The binder covers a mostly helical patch on an XRE family transcriptional regulator from Chitinophagaceae, where arginines and small polar side chains lie beside a few hydrophobic ones.

Target sequence: MYQRSEERMRIARNIRLIRELRNYDQRYVASALQVGRSTLSTWENGLSEVKIETLIRLAAVLGLEDYRQIIDFDPDALFKKSDTNSG

The binder is a nanobody, and it starts as: QVQLVESGGGLVQAGDSLRLSCAASGLTFSTYDMGWFRQAPGREREFVASIDKPGRTYYGTDSVKGRFAISRDNAKNTMYLQMNSLKPEDTAVYYCAADSGKNDDTPYDYWGQGTQVTVSS

A model of the two together, with the target as the first chain:
Amino acid sequence: MYQRSEERMRIARNIRLIRELRNYDQRYVASALQVGRSTLSTWENGLSEVKIETLIRLAAVLGLEDYRQIIDFDPDALFKKSDTNSG
Amino acid sequence: QVQLVESGGGLVQAGDSLRLSCAASGLTFSTYDMGWFRQAPGREREFVASIDKPGRTYYGTDSVKGRFAISRDNAKNTMYLQMNSLKPEDTAVYYCAADSGKNDDTPYDYWGQGTQVTVSS
Repeated sequence: MYQRSEERMRIARNIRLIRELRNYDQRYVASALQVGRSTLSTWENGLSEVKIETLIRLAAVLGLEDYRQIIDFDPDALFKKSDTNSG
Repeated sequence: QVQLVESGGGLVQAGDSLRLSCAASGLTFSTYDMGWFRQAPGREREFVASIDKPGRTYYGTDSVKGRFAISRDNAKNTMYLQMNSLKPEDTAVYYCAADSGKNDDTPYDYWGQGTQVTVSS
């Protein structure tokens, strides 16, 4: 079992989830990063590693203060904290 | 029918160069982002390089970026991968892929059948 592949997939899913929570589509985020949409899609599907300098730029585009907010994002904790949505 | 056909693979020695080609048909080539991937036996498929519609290039690792160069010729509907200073760890089946951009969540819609590159020490 490759632990590295699971971590890459987890980070990839976190990028996608945070982007979707911001209500951004891939074209918008890719344009802000000055990359092709296919490049962002490759990262979000775990087909390539995302370097730290790219995570820093990505965090800025996503309105985050620190790239570790992407790495440490826990989607299960989000559902536990907001199981009663405001609305 | 979209078809992607890789060629140019083979058996070479460490330090040699190879140039891979991906001939595309059944699509308007200039409107697709294109990429190269590779897969060694028992390993996950790995991103090697991509070139988007305007011609911007992206590489998967620093080792590849310093040795490999992706390019496209839209007039010939062909993408290339120039591979220099080949190492045994570059041994893999190399696939070309095309992304239509119609699905935001799908990373590349079309794939070739691959070409074998084998680098002996």

Residues are numbered sequentially along each chain, with no antibody scheme. All structures are computed, and each effect reflects a model's rating of the interface, not a measurement.

The first trial swaps D99H in the binder's CDR3, and predicted binding is weaker. A negative charge gives way to a mostly neutral ring, but neither version docks reliably, so contacts cannot explain the result.

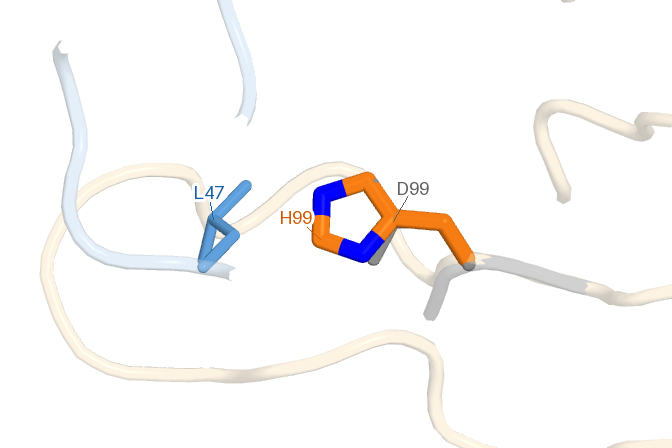
D99H near target Leu47, with the old binder overlaid on the new pose, the old side chain gray, the new one orange and the target blue. In every panel, a dashed line is a polar contact in that particular model; only those that persist from model to model count as bonds in the text.

With D104Y, also made in CDR3 of the starting design, the modelled interaction gets weaker. Tyrosine offers a broad aromatic face in place of a short acid, yet the binder's placement remains uncertain.

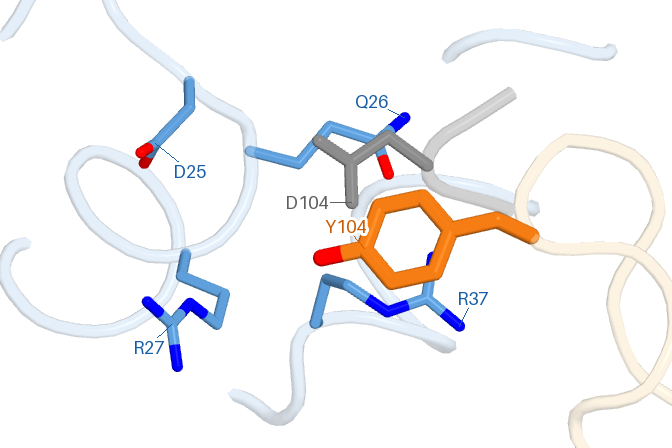
D104Y with target Asp25, Gln26, Arg27 and Arg37.

Combining D105S, T106P and Y108I has a negative predicted effect. CDR3 loses a charge and an aromatic ring and gains a backbone constraint. With no dependable pose, the loss cannot be traced to a contact or a single swap.

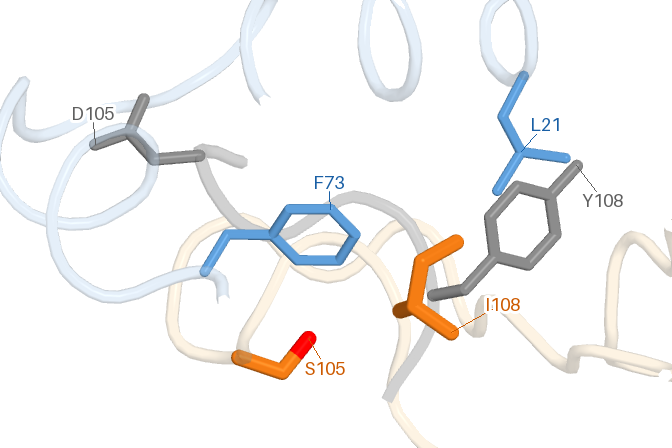
D105S and Y108I near target Leu21 and Phe73, with the old binder overlaid on the new pose.

The variant carrying D99E and N103S is expected to be a weaker binder than the start. It lengthens one CDR3 acid and shortens a polar side chain, and the model still finds no convincing placement.

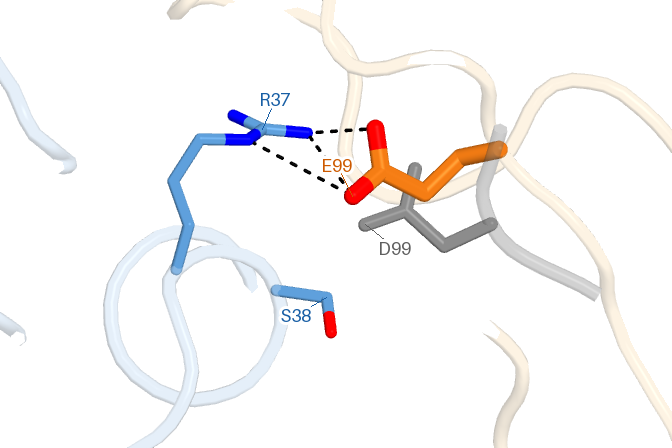
D99E with target Arg37 and Ser38.

On its own, Y108L is predicted to be damaging. Leucine keeps this CDR3 position hydrophobic but gives up the flat ring and its hydroxyl. Docking stays unresolved, and the starting design remains the running best.

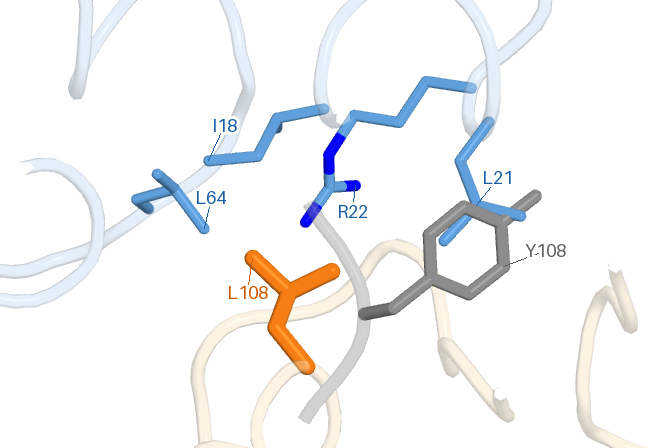
Y108L near target Ile18, Leu21, Arg22 and Leu64, with the old binder overlaid on the new pose.

The next trial joins K102H, T106S and Y108F, and predicted binding is far stronger. The binder now takes a defined position. In CDR3, His102 grazes target Arg27, Ser106 makes a backbone hydrogen bond with target Arg37, and Phe108 rests against target Ser38.

Phenylalanine keeps the ring that leucine and isoleucine lacked, and histidine may sit beside an arginine more comfortably than a positive lysine does. These are inferences, since no swap is isolated. All three are carried forward in the running best.

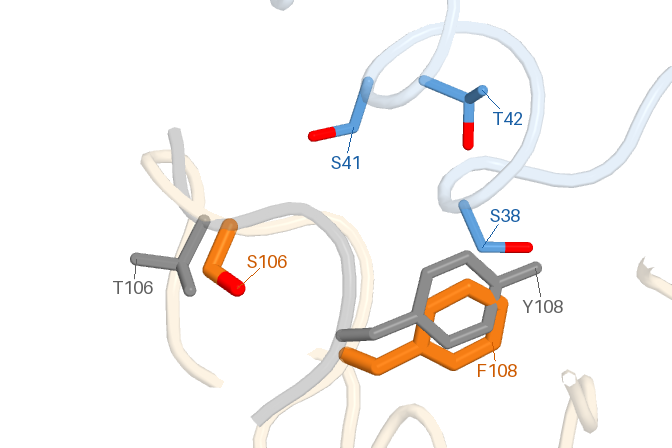
Y108F and T106S with target Ser38, Ser41 and Thr42.

Adding D33N and S106N makes the modelled interaction much weaker, and the defined pose is lost. In the running best, Asp33 of CDR1 lies against target Ser38 and hydrogen bonds to it, while binder Ser106 has its backbone bond with target Arg37. An amide may accept the Ser38 hydrogen bond less well than a carboxylate, though the added bulk at 106 could equally be responsible.

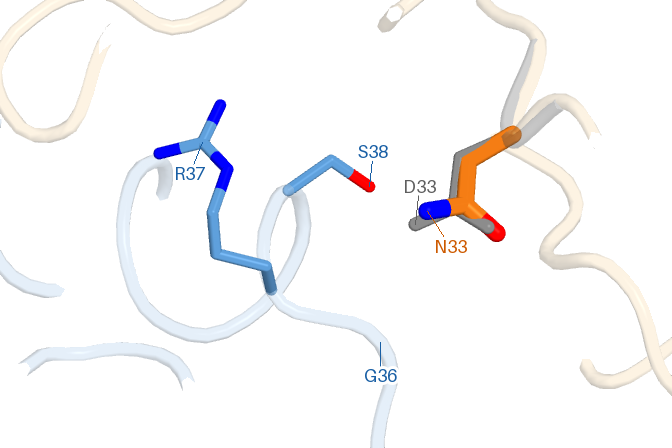
D33N with target Gly36, Arg37 and Ser38, the variant overlaid on the earlier design's pose.

For D109N, the predicted effect is strongly negative. Neither side chain at this CDR3 position holds a lasting contact with the target. Elsewhere, however, binder Asp105 loses a salt bridge with target Arg16, and binder Pro107 comes away from target Ser38, which suggests an indirect change in loop shape.

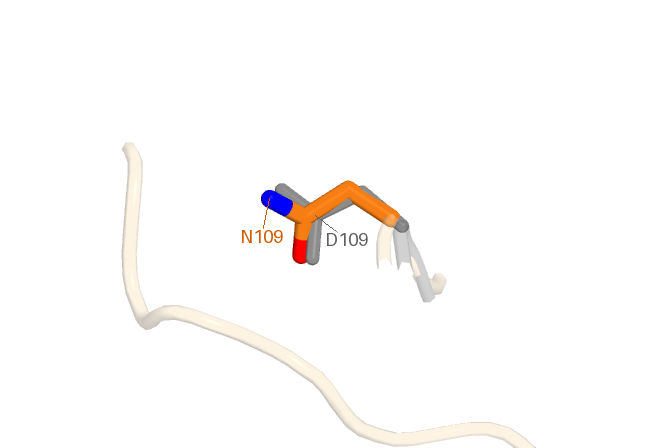
D109N, with no target residue near enough to draw.

Together, Y58T, G101L and P107T are predicted to be very damaging, leaving no reliable pose. Beforehand, Tyr58 of CDR2 leans on target Thr39, and binder Gly101 forms a backbone hydrogen bond with target Arg27. Binder Pro107 fits against target Ser38, Ser41 and Thr42, with a backbone bond to Arg37. Losing either ring or crowding the glycine's position could spoil this close fit.

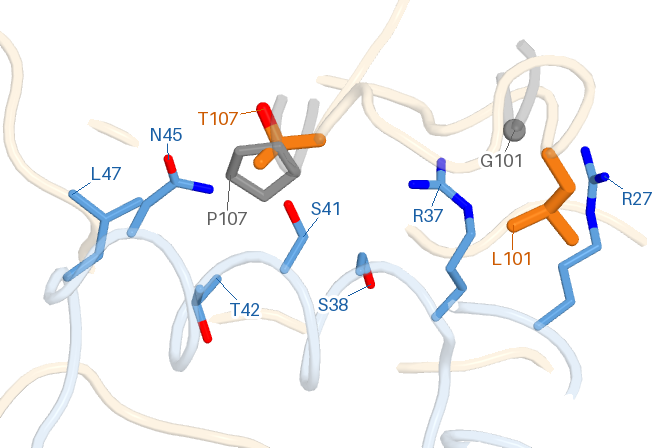
P107T and G101L with target residues including Arg27, Arg37, Ser38, Ser41 and Thr42.

A trial of D33S, R56I and S106N gives much weaker predicted binding. Docking becomes uncertain again. Besides altering the binder's partners for target Ser38 and Arg37, it removes Arg56 of CDR2, which hydrogen bonds to the backbone of target Gln34 and lies along Val35. An isoleucine side chain cannot donate that bond, but any of the swaps may contribute.

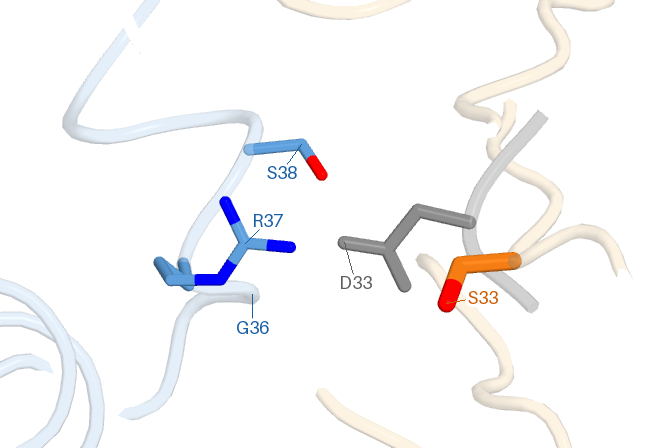
D33S with target Gly36, Arg37 and Ser38.

With Y32A in CDR1, the design is expected to be a far weaker binder. Neither residue touches the target consistently. Binder Tyr58 gains contact with target Trp43, and binder Lys65 moves away from the like-charged target Lys51. Both changes look helpful, so the contacts do not explain the outcome.

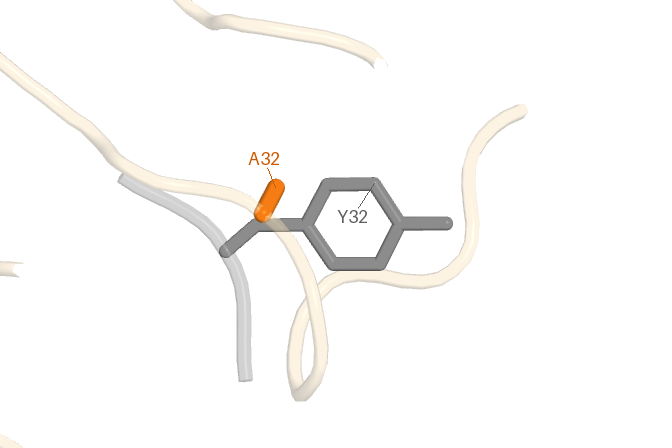
Y32A, with no target residue within drawing distance.

When N103F and P107F enter CDR3, the modelled interaction gets far weaker. Both original residues make backbone hydrogen bonds with target Arg37, and the proline nestles among target Ser38, Ser41 and Thr42. The variant has no settled pose, perhaps because large rings cannot fit where the loop runs so close to the helix.

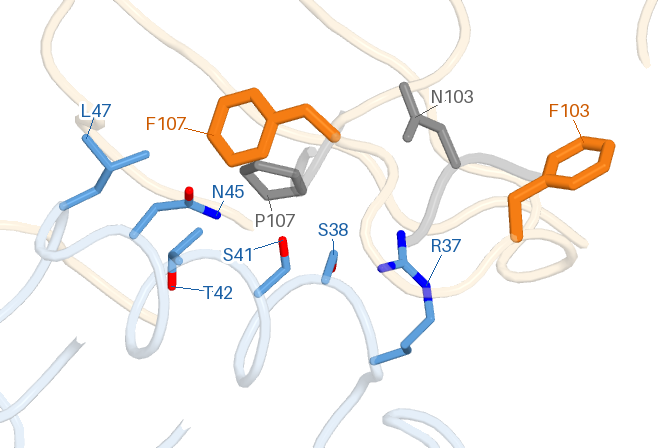
P107F and N103F with target residues including Arg37, Ser38, Ser41 and Thr42.

The single swap K53W in CDR2 is predicted to be advantageous. Lysine has no stable target contact, and tryptophan only brushes target Val35 and Gly36. Its neighbours gain more: binder Asp33 now meets target Gly36 and hydrogen bonds to the Arg37 backbone, while binder Asp52 bonds to the Gly36 backbone.

In the binder's framework, Phe37 and Phe47 lose contact with target Leu47 and Ser48 respectively, and Lys65 leaves the vicinity of target Lys51. The binder seems to settle toward the target loop, whose glycine leaves the backbone accessible. Trp53 joins the running best.

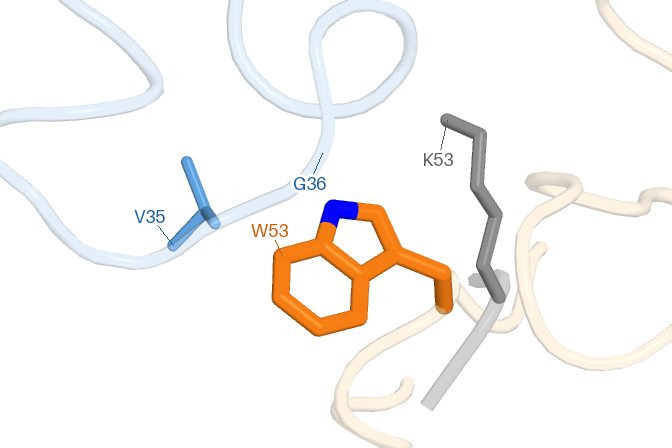
K53W with target Val35 and Gly36.

Pairing P54T with P107T has a large negative predicted effect. Binder Pro54 sits against target Val35, whereas threonine merely skims Gln34. Binder Thr107 keeps the proline's contacts with target Arg37, Ser38 and Ser41 and adds a hydrogen bond to Ser41, but binder Gly101 loses its backbone bond with target Arg27. The prolines' fit and rigidity may be worth more than the new bond.

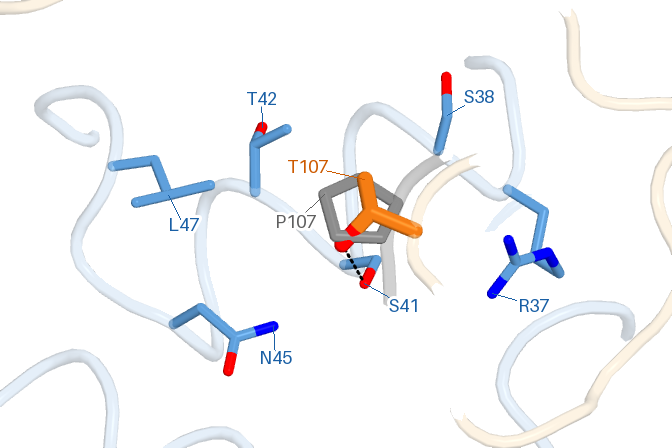
P107T with target residues including Arg37, Ser38, Ser41 and Thr42.

Next, Y32A and D109N are made together, and predicted binding is stronger. Neither position contacts the target steadily, before or after. Binder His102 gains a backbone hydrogen bond with target Arg27, and binder Asp105 forms a salt bridge with target Arg19, although it also nears the like-charged Glu20. Binder Asp99 loses contact with target Ser38.

Both swaps pass into the running best, though each alone was predicted to be very damaging before Trp53 arrived. They may reshape the loops jointly or depend on that tryptophan; the trials cannot tell these apart.

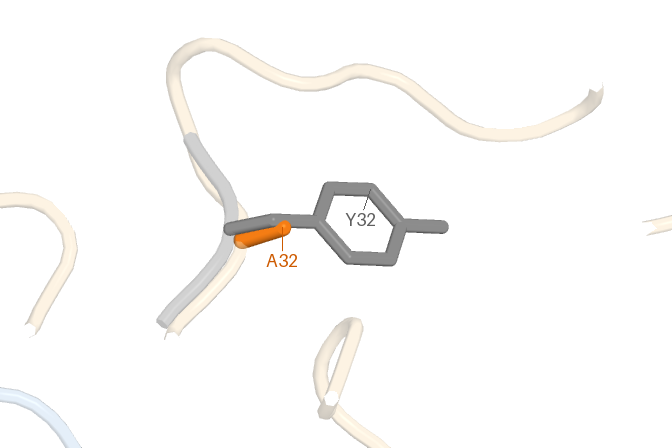
Y32A, with no target residue close enough to show.

With P54N, D105T and S106T, the modelled interaction gets much weaker. Binder position 54 trades contact with target Val35 for a hydrogen bond to the Gln34 backbone. Binder Thr105 still touches target Gln26 and Ser41 and avoids Glu20, but gives up the Arg19 salt bridge and the backbone bond with Gln26. Binder Thr106 keeps the backbone bond with target Arg37 and adds one with Ser41, while binder His102 loses its bond with target Arg27. The new hydrogen bonds apparently do not repay the losses.

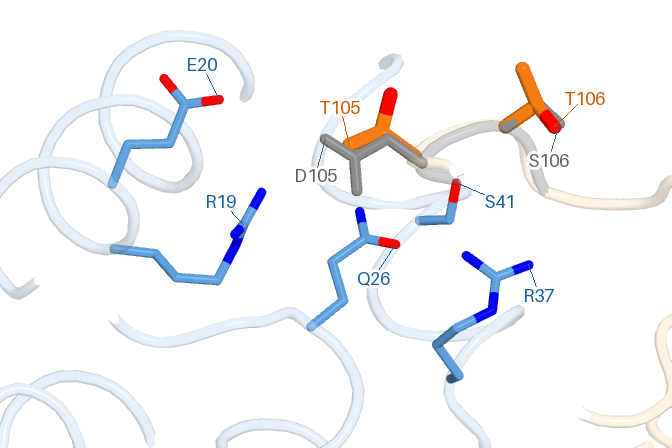
D105T and S106T with target Arg19, Glu20, Gln26, Arg37 and Ser41.

The best design overall carries Y32A, K53W, K102H, T106S, Y108F and D109N. Its interface is modelled with confidence, and its predicted binding is far stronger than the start's.

Final sequence: QVQLVESGGGLVQAGDSLRLSCAASGLTFSTADMGWFRQAPGREREFVASIDWPGRTYYGTDSVKGRFAISRDNAKNTMYLQMNSLKPEDTAVYYCAADSGHNDDSPFNYWGQGTQVTVSS

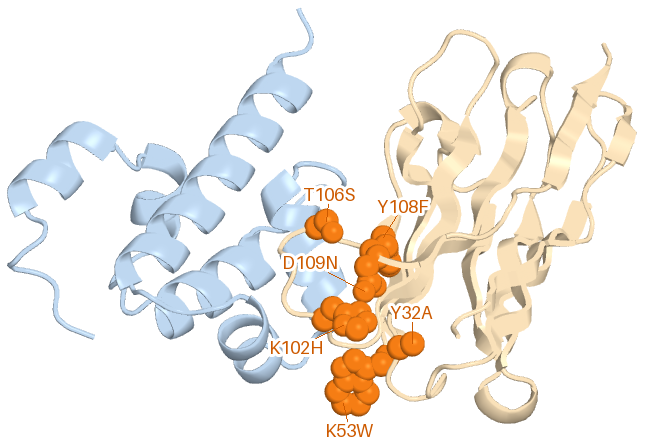
The final complex, with the target pale blue, the binder pale orange and the changed side chains as orange spheres.

The predictions favor a binder that closely follows the target from Gln34 to Trp43. Short acids at binder positions 33 and 52 hydrogen bond to the target's backbone and to its Ser38 and Thr39 hydroxyls. Binder Pro54 and Arg56 cover target Val35, with tryptophan preferred to lysine at 53. Aromatic rings supply further packing: binder Tyr58 on target Thr39 and Trp43, and framework Phe47 on target Thr42 and Leu47.

In CDR3, the favored design has aspartates at 99 and 105 to pair with target Arg37 and Arg19. Binder His102, Ser106 and Pro107 make backbone hydrogen bonds with target arginines, and Phe108 covers target Ser38. The predictions disfavor variants that replace the interface acids or prolines, or add bulk at 101, 103 or 106, although most of that evidence comes from combined swaps. Positions outside the interface, such as 32 and 109, are best judged afresh whenever the rest of the binder changes.